Student: The target is PTS sugar transporter subunit IIB.

Target sequence: MKVLFVCSGGMSSAIVVSALKKEGEKQGVTIEVLAVGTQEFDAEVRNGWDVAMVAPQVKHRFDGFKASADEAGVPCEAIPAQAYSPLGGPKLLKLVTELAK

Starting minibinder: SELKKIEDEAFGEEDAANMWITFSDKIGKKYGGSEEFKKFFKDFMDKFTEKFIKENPEEFKKFLEDEDDDEEVEEFLKKFLKEFIKKFIKKLEQ

Here is the predicted structure of the unmutated complex.
């Protein structure tokens, strides 16, 4: 499963991405993740992604990201605040798995 | 101190997501130019998270099962972050 994140960068998103990958390993789900900045998202979402996730730091631009994802045929949602943490891996995995269906 | 300022800013956030973002991003800006530091931070967090879950098994089960906007889920997450932040800052000050 290929998951694209759009974020502002930094350790907050890096750790959340790591938590998702680690939970995938525990459940036997291979998760390929790329995190990109706001300027790269429109081009990258067109490159064959199963799900796009919008980090809280850039949620104010959600409508633009959603429009780009819709054009690419990629399900796109904002990451719930309570999934955006080191503990949130299982919640985030459940969300991306449901969205990829 | 700069660490105390970062701690105070993180603890001043209204929700857990912003507490996490504020702390981790500001720590990352201060120390994260080093891959060695990034690995240290991740390893410390992984060990802390594992221990925290083992010490709070019922609360973690509820955290996974409850809806994202549940007050109990938010309180549990804030407890985790406050304990992590205090312990990590104390480790950095050694």
């Amino acid at each position: 499963m290929k998951v694209l994140f759009v974020c502002s960068g930094g350790m907050s998103s890096a750790i959340v991405v790591s938590a998702l990958k680690k939970e995938g390993e525990k459940q036997g789900v291979t998760i390929e993740v790329l995190a990109v900045g706001t300027q790269e998202f429109d081009a990258e979402v067109r490159n064959g992604w199963d799900v796009a996730m919008v980090a809280p730091q850039v949620k104010h631009r959600f409508d633009g990201f959603k429009a780009s994802a819709d054009e690419a045929g990629v399900p796109c949602e904002a990451i719930p605040a309570q999934a955006y943490s080191p503990l949130g891996g299982p919640k985030l995995l459940k969300l991306v798995t449901e969205l990829a269906k | 101190s700069e660490l105390k300022k970062i701690e105070d800013e993180a603890f001043g956030e209204e929700d857990a997501a912003n507490m996490w973002i504020t702390f981790s991003d500001k720590i990352g800006k201060k120390y994260g130019g080093s891959e060695e530091f990034k690995k240290f931070f991740k390893d410390f967090m992984d060990k802390f998270t594992e221990k925290f879950i083992k010490e709070n098994p019922e609360e973690f089960k509820k955290f996974l099962e409850d809806e994202d906007d549940d007050e109990e889920v938010e309180e549990f997450l804030k407890k985790f972050l406050k304990e992590f932040i205090k312990k990590f800052i104390k480790k950095l000050e050694q």

All structures and outcomes here are computed predictions, untested by experiment. What does F63W do?

Tutor: Computed binding stays about level. Like Phe63, the binder's Trp63 lies against the target's Leu87 and Lys91 and makes a backbone hydrogen bond to Lys91. The larger ring also reaches target Gly88, to no evident benefit. The starting design remains the baseline.

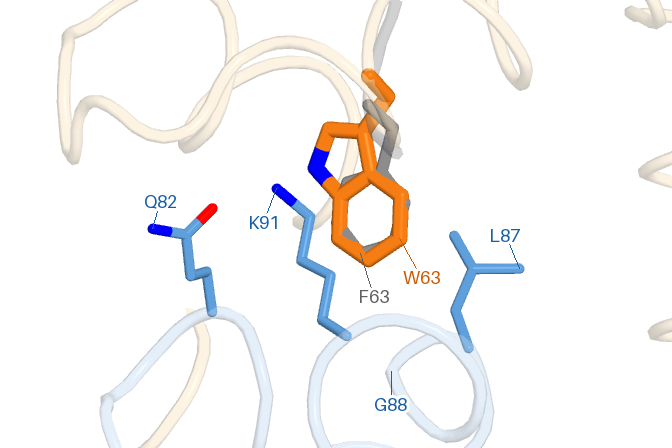
F63W beside target Leu87, Gly88 and Lys91, with the old side chain gray, the new one orange and target residues blue. Dashes in these pictures mark polar contacts in a single prediction; the discussion ignores those that don't recur across predictions.

Student: What about S24Y+F80N?

Tutor: Predicted binding is far weaker. In the binder's second helix, Ser24 fits against target Met11 and hydrogen-bonds to the backbone of target Ser12. Tyrosine reaches target Ile15 but loses that bond. At binder position 80, polar asparagine keeps the target's Leu87 but gives up Pro86. Either substitution could be responsible, and both are dropped.

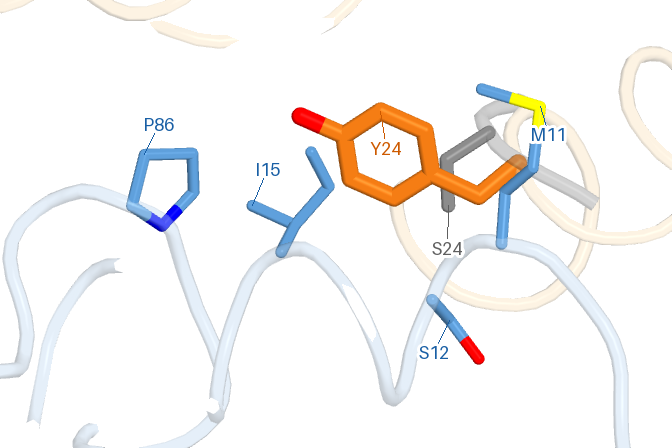
S24Y with target Met11, Ser12, Ile15 and Pro86.

Student: How does A17E fare?

Tutor: It is predicted to stabilize the complex. Ala17, also in the binder's second helix, touches only target Ala81, whereas glutamate extends to Pro56 and Tyr84 as well. Binder Asp25 gains a hydrogen bond to target Gln57. No new salt bridge appears, so reach may matter more than charge. This candidate becomes the baseline.

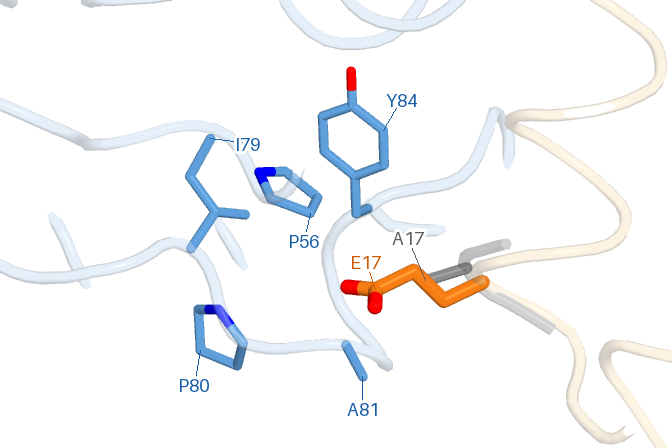
A17E with target Pro56, Ala81 and Tyr84.

Student: And F60Y?

Tutor: There is little change in predicted binding. Phe60, in the binder's fourth helix, rests on target Leu87, while the more polar tyrosine only grazes Leu87 and Pro90. The baseline keeps phenylalanine.

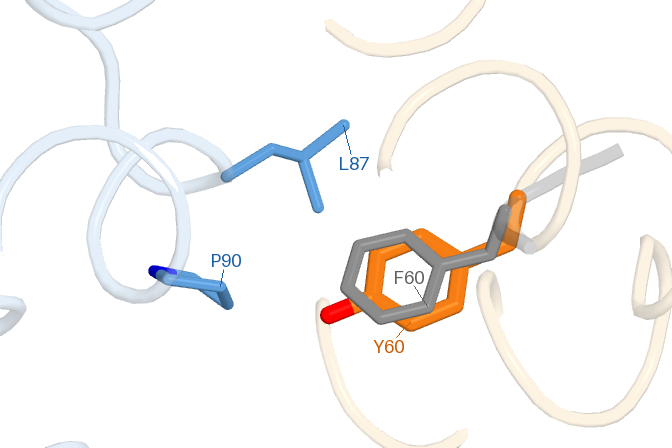
F60Y near target Leu87 and Pro90.

Student: What does F60M do there?

Tutor: It is expected neither to help nor to hurt, and is not kept. Methionine preserves the hydrophobic contact with target Leu87, suggesting that an aromatic ring is unnecessary here.

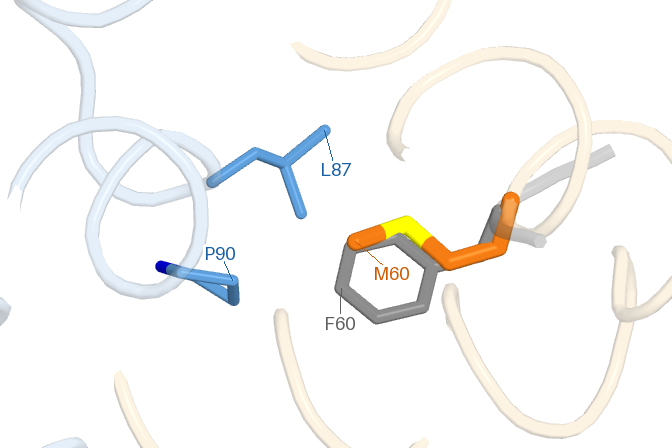
F60M beside target Leu87 and Pro90.

Student: What happens with G33M?

Tutor: Computed binding goes up. Gly33, in a binder loop, has no lasting contact with the target, but methionine lies across the target's Gly10 and Met11. Binder Lys38 and Lys42 also pick up target Met11 and Ser18, respectively, although binder Glu17 leaves target Tyr84. Covering more of hydrophobic Met11 plausibly explains the gain. G33M joins the baseline.

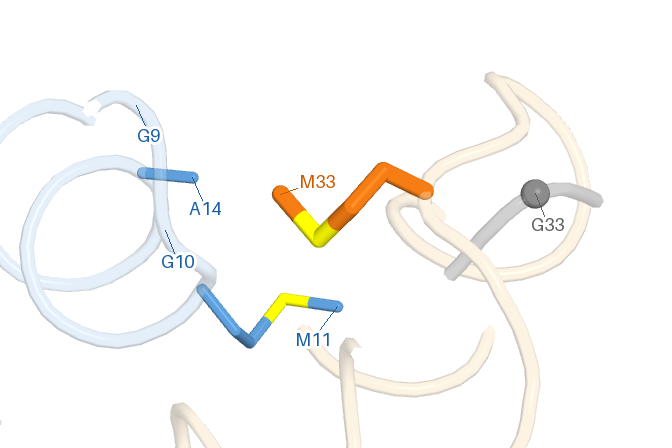
G33M near target Gly10 and Met11, with the old binder laid onto the new pose.

Student: And M33S?

Tutor: This candidate is predicted to bind more weakly. Short, polar serine loses the target's Gly10 and Met11, and the new contacts of binder Lys38 and Lys42 disappear too. That supports the value of nonpolar cover here, and Met33 stays.

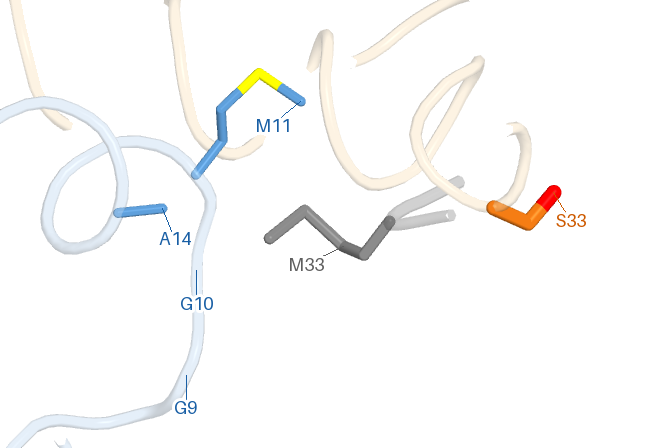
M33S near target Gly10 and Met11.

Student: What does S24Y do alone?

Tutor: Computed binding drops sharply, so serine stays. Tyrosine adds contact with target Gly10 and hydrogen-bonds to the backbone of both Met11 and Ser12. However, binder Trp20 loses the target's Tyr84 and Ser85, and binder Ile21 loses target Pro56. The bulky ring probably keeps the helix from seating properly. This substitution could therefore account for the earlier pair's result, leaving the effect of F80N unknown.

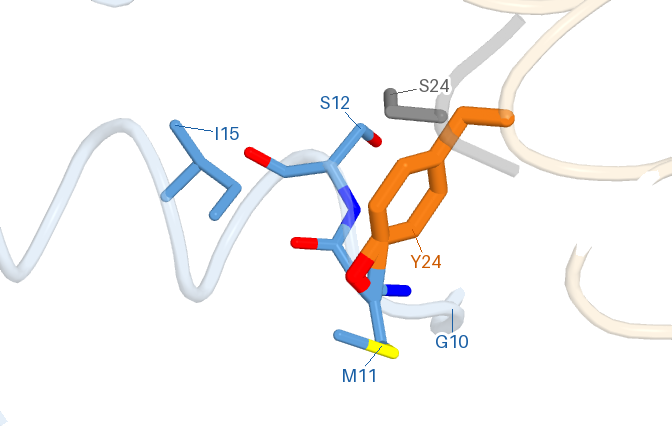
S24Y with target Gly10, Met11, Ser12 and Ile15.

Student: How about V73T?

Tutor: Predicted binding is essentially unchanged. Val73, in the binder's fifth helix, touches target Gln82, and similarly shaped threonine does the same. Its hydroxyl adds no hydrogen bond to the target, and the baseline stands.

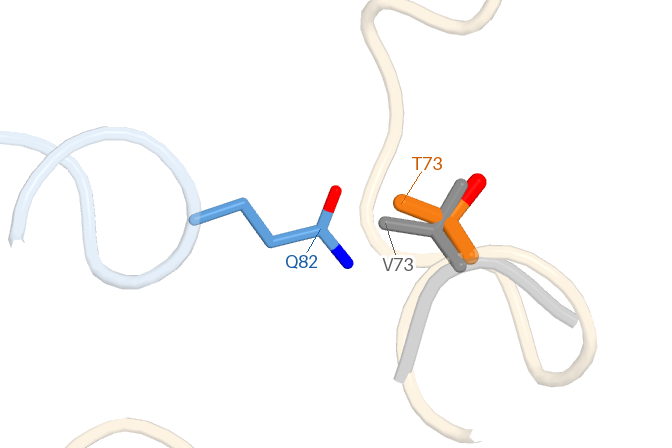
V73T beside target Gln82.

Student: What comes of E17F+L77M?

Tutor: The pair is expected to hurt and is set aside. Binder Phe17 keeps the target's Pro56 and Ala81 and adds Gln57 and Tyr84, but binder Trp20 and Ile21 lose contacts on that same patch, perhaps through crowding. At binder position 77, methionine retains the target's Gln82 but loses Leu87. The two effects cannot be separated.

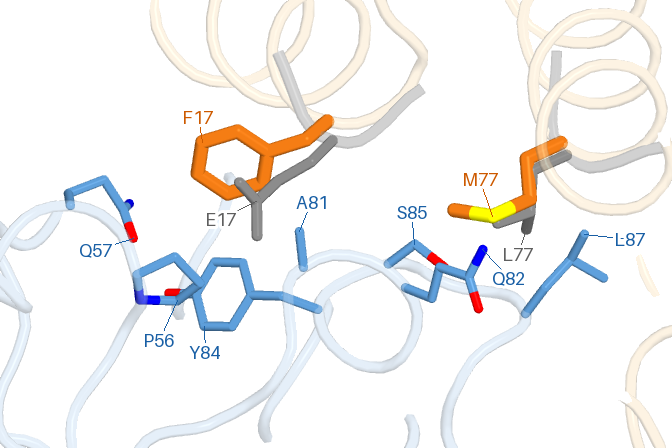
E17F+L77M with target Pro56, Gln57, Ala81, Gln82, Tyr84 and Leu87.

Student: And F60L?

Tutor: Computed binding hardly moves, so the baseline is unchanged. Leucine makes no consistent target contact, and binder Ile53 also leaves target Leu87, while binder Leu81 meets target Pro86. Given the similar results for tyrosine and methionine, position 60 seems to contribute little.

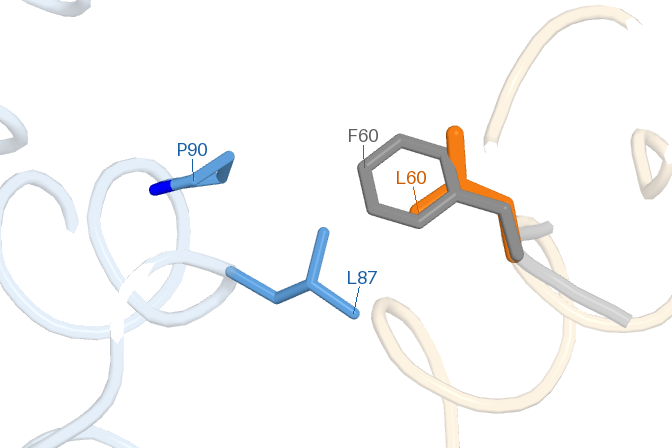
F60L near target Leu87 and Pro90.

Student: What does F37Y do?

Tutor: It is predicted to destabilize the complex. Either ring, projecting from the binder's third helix, lies against target Met11, so the contacts do not explain the loss. A hydroxyl may be costly in these nonpolar surroundings. Phe37 stays.

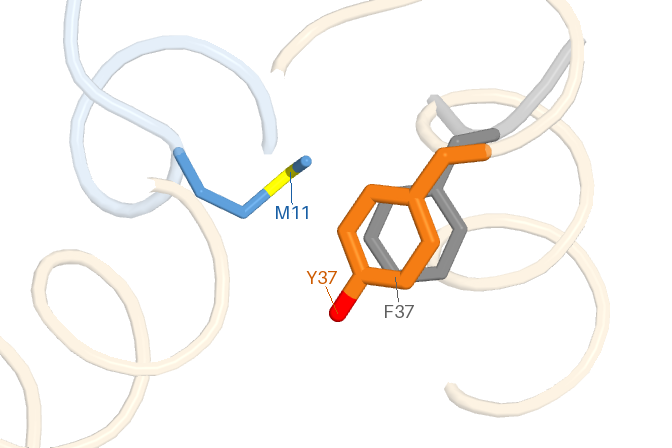
F37Y beside target Met11.

Student: How does T49S+V73G fare?

Tutor: Predicted binding is stronger, and both substitutions enter the baseline. Binder position 49 only brushes target Leu87 before and after, and Gly73 gives up most of valine's contact with target Gln82. The gains lie elsewhere: binder Phe63 meets Gln82, binder Asp70 makes a backbone hydrogen bond to it, and binder Asp68 touches target Pro80. Binder Trp20 and Phe60 lose target Ser85 and Leu87, respectively. Removing bulk may let the binder's acidic loop settle closer, but neither substitution can take the credit alone.

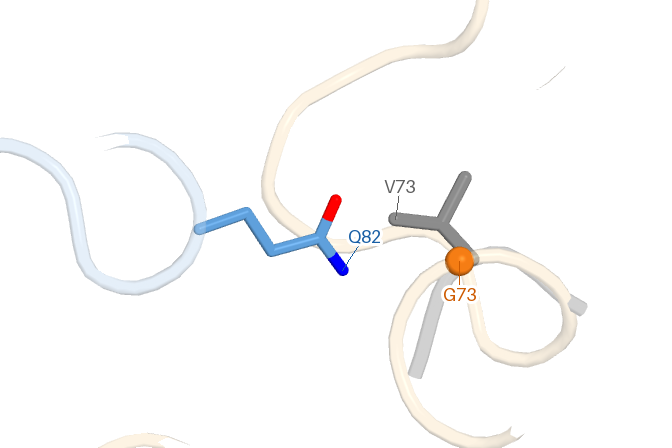
V73G beside target Gln82.

Student: What about L77Y?

Tutor: Computed binding goes down. Leu77, in the binder's fifth helix, touches the target's Gln82, Ser85 and Leu87. Tyrosine trades Leu87 for Pro86 and hydrogen-bonds to the backbone of target Tyr84, while binder Asp70 loses its bond to Gln82. The new bond apparently does not repay those losses, so leucine stays.

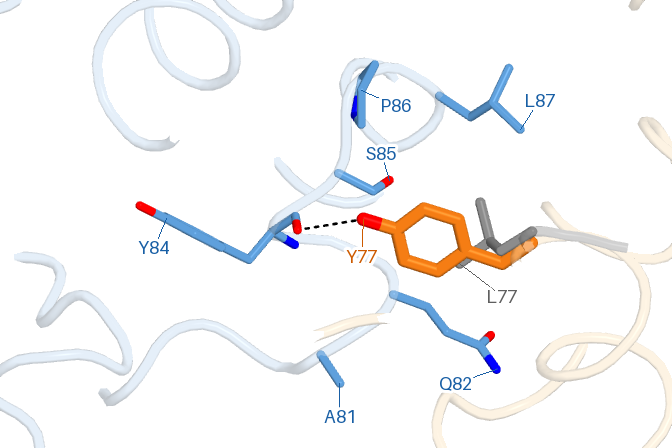
L77Y with target Gln82, Tyr84, Ser85, Pro86 and Leu87.

Student: And S24E+D70E?

Tutor: This candidate is predicted to bind much more weakly and is discarded. Binder Glu24 adds hydrogen bonds to the target's Met11 backbone, Ser12 and Gln57. Yet binder Asp25 loses its own bond to Met11, and binder Trp20 and Ile21 lose target Pro86 and Tyr84, respectively. In the binder's loop, Glu70 merely skims target Gln82, without the backbone bond. Crowding at position 24 would fit the tyrosine result, though D70E may share the blame.

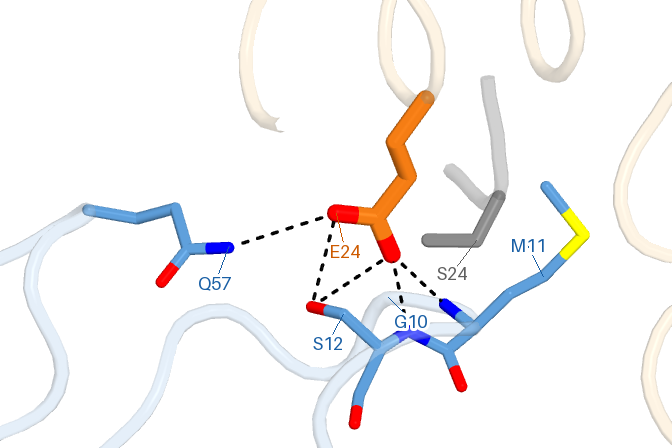
S24E with target Gly10, Met11, Ser12 and Gln57.

Student: What happens with M45V?

Tutor: Predicted binding holds about steady. In the binder's third helix, valine keeps methionine's contact with the target's Pro86 and adds Ile15, while nearby contacts shift both ways. Either hydrophobic side chain seems adequate, and the baseline keeps Met45.

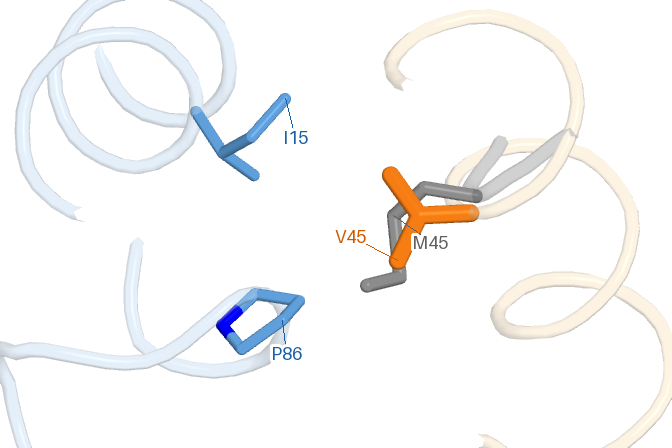
M45V with target Ile15 and Pro86.

Student: How about S49I?

Tutor: It makes no appreciable difference to computed binding and is not carried forward. Isoleucine rests on the target's Pro86 and Leu87, where serine scarcely reaches Leu87. Binder Phe60 regains Leu87 as binder Ile53 loses it, so the packing may simply be redistributed.

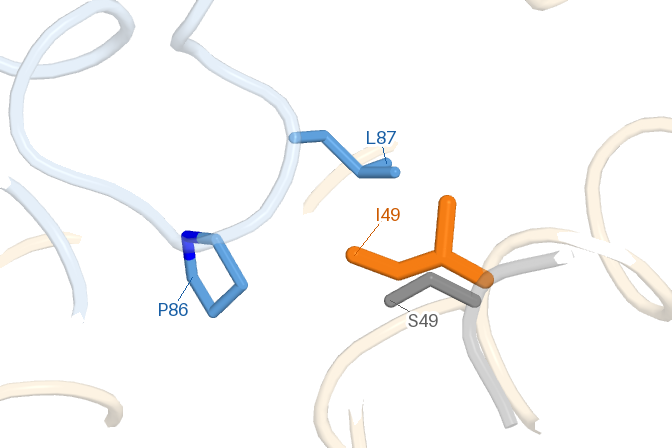
S49I beside target Pro86 and Leu87.

Student: What does E17D do?

Tutor: Predicted binding is weaker, so glutamate stays. Aspartate has the same charge but is one methylene shorter, and it keeps the target's Ala81 while losing Pro56. Alanine also falls short of Pro56, which suggests that length matters. Phenylalanine does reach it, but its paired candidate offers no clean comparison.

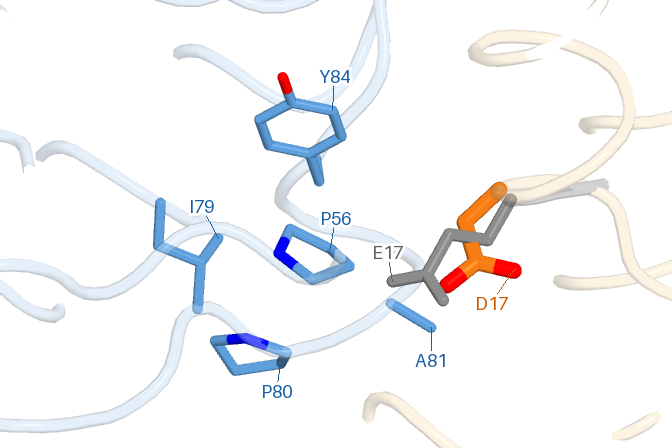
E17D with target Pro56, Ala81 and Tyr84.

Student: Which candidate is best overall?

Tutor: The one carrying A17E+G33M+T49S+V73G. It is predicted to bind far more tightly than the starting design, and its interface is modelled with confidence.

Final sequence: SELKKIEDEAFGEEDAENMWITFSDKIGKKYGMSEEFKKFFKDFMDKFSEKFIKENPEEFKKFLEDEDDDEEGEEFLKKFLKEFIKKFIKKLEQ

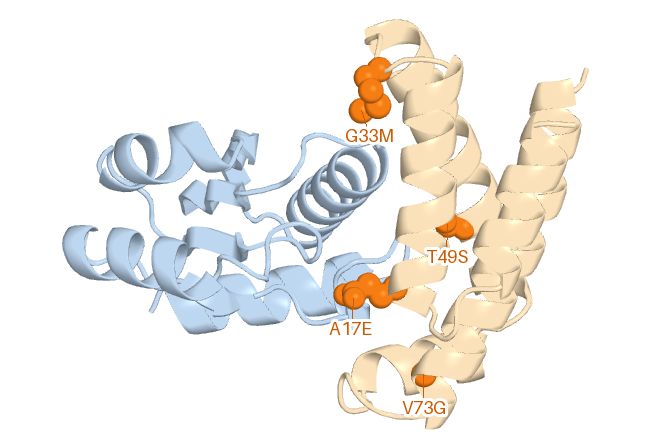
The final complex, with the target pale blue, the binder pale orange and the side chains that differ from the start as orange spheres.

Student: So what does this target want from a binder?

Tutor: The predictions favor a helix seated closely against the target's Met11 and Ser12, with a small serine at binder position 24 and Asp25 supplying hydrogen bonds. Along that helix, Trp20 and Ile21 provide hydrophobic packing around target Tyr84, and Glu17 is long enough to reach target Pro56.

They also favor nonpolar cover for two patches: binder Met33, Phe37 and Phe41 around target Met11, and binder Phe63, Phe76, Leu77 and Phe80 around target Pro86 and Leu87. Binder Asp46 and Asp68 form salt bridges with target Lys22 and Lys91, respectively. Small residues at binder positions 49 and 73 are favored as a pair, although 49 also accepts isoleucine, and positions 45, 60 and 63 tolerate the alternatives tried.

The predictions argue against bulk at binder position 24 above all, then against short side chains at 17 or 33 and tyrosine at 37 or 77. Extra contacts at one position are not expected to help when they cost its neighbors their fit.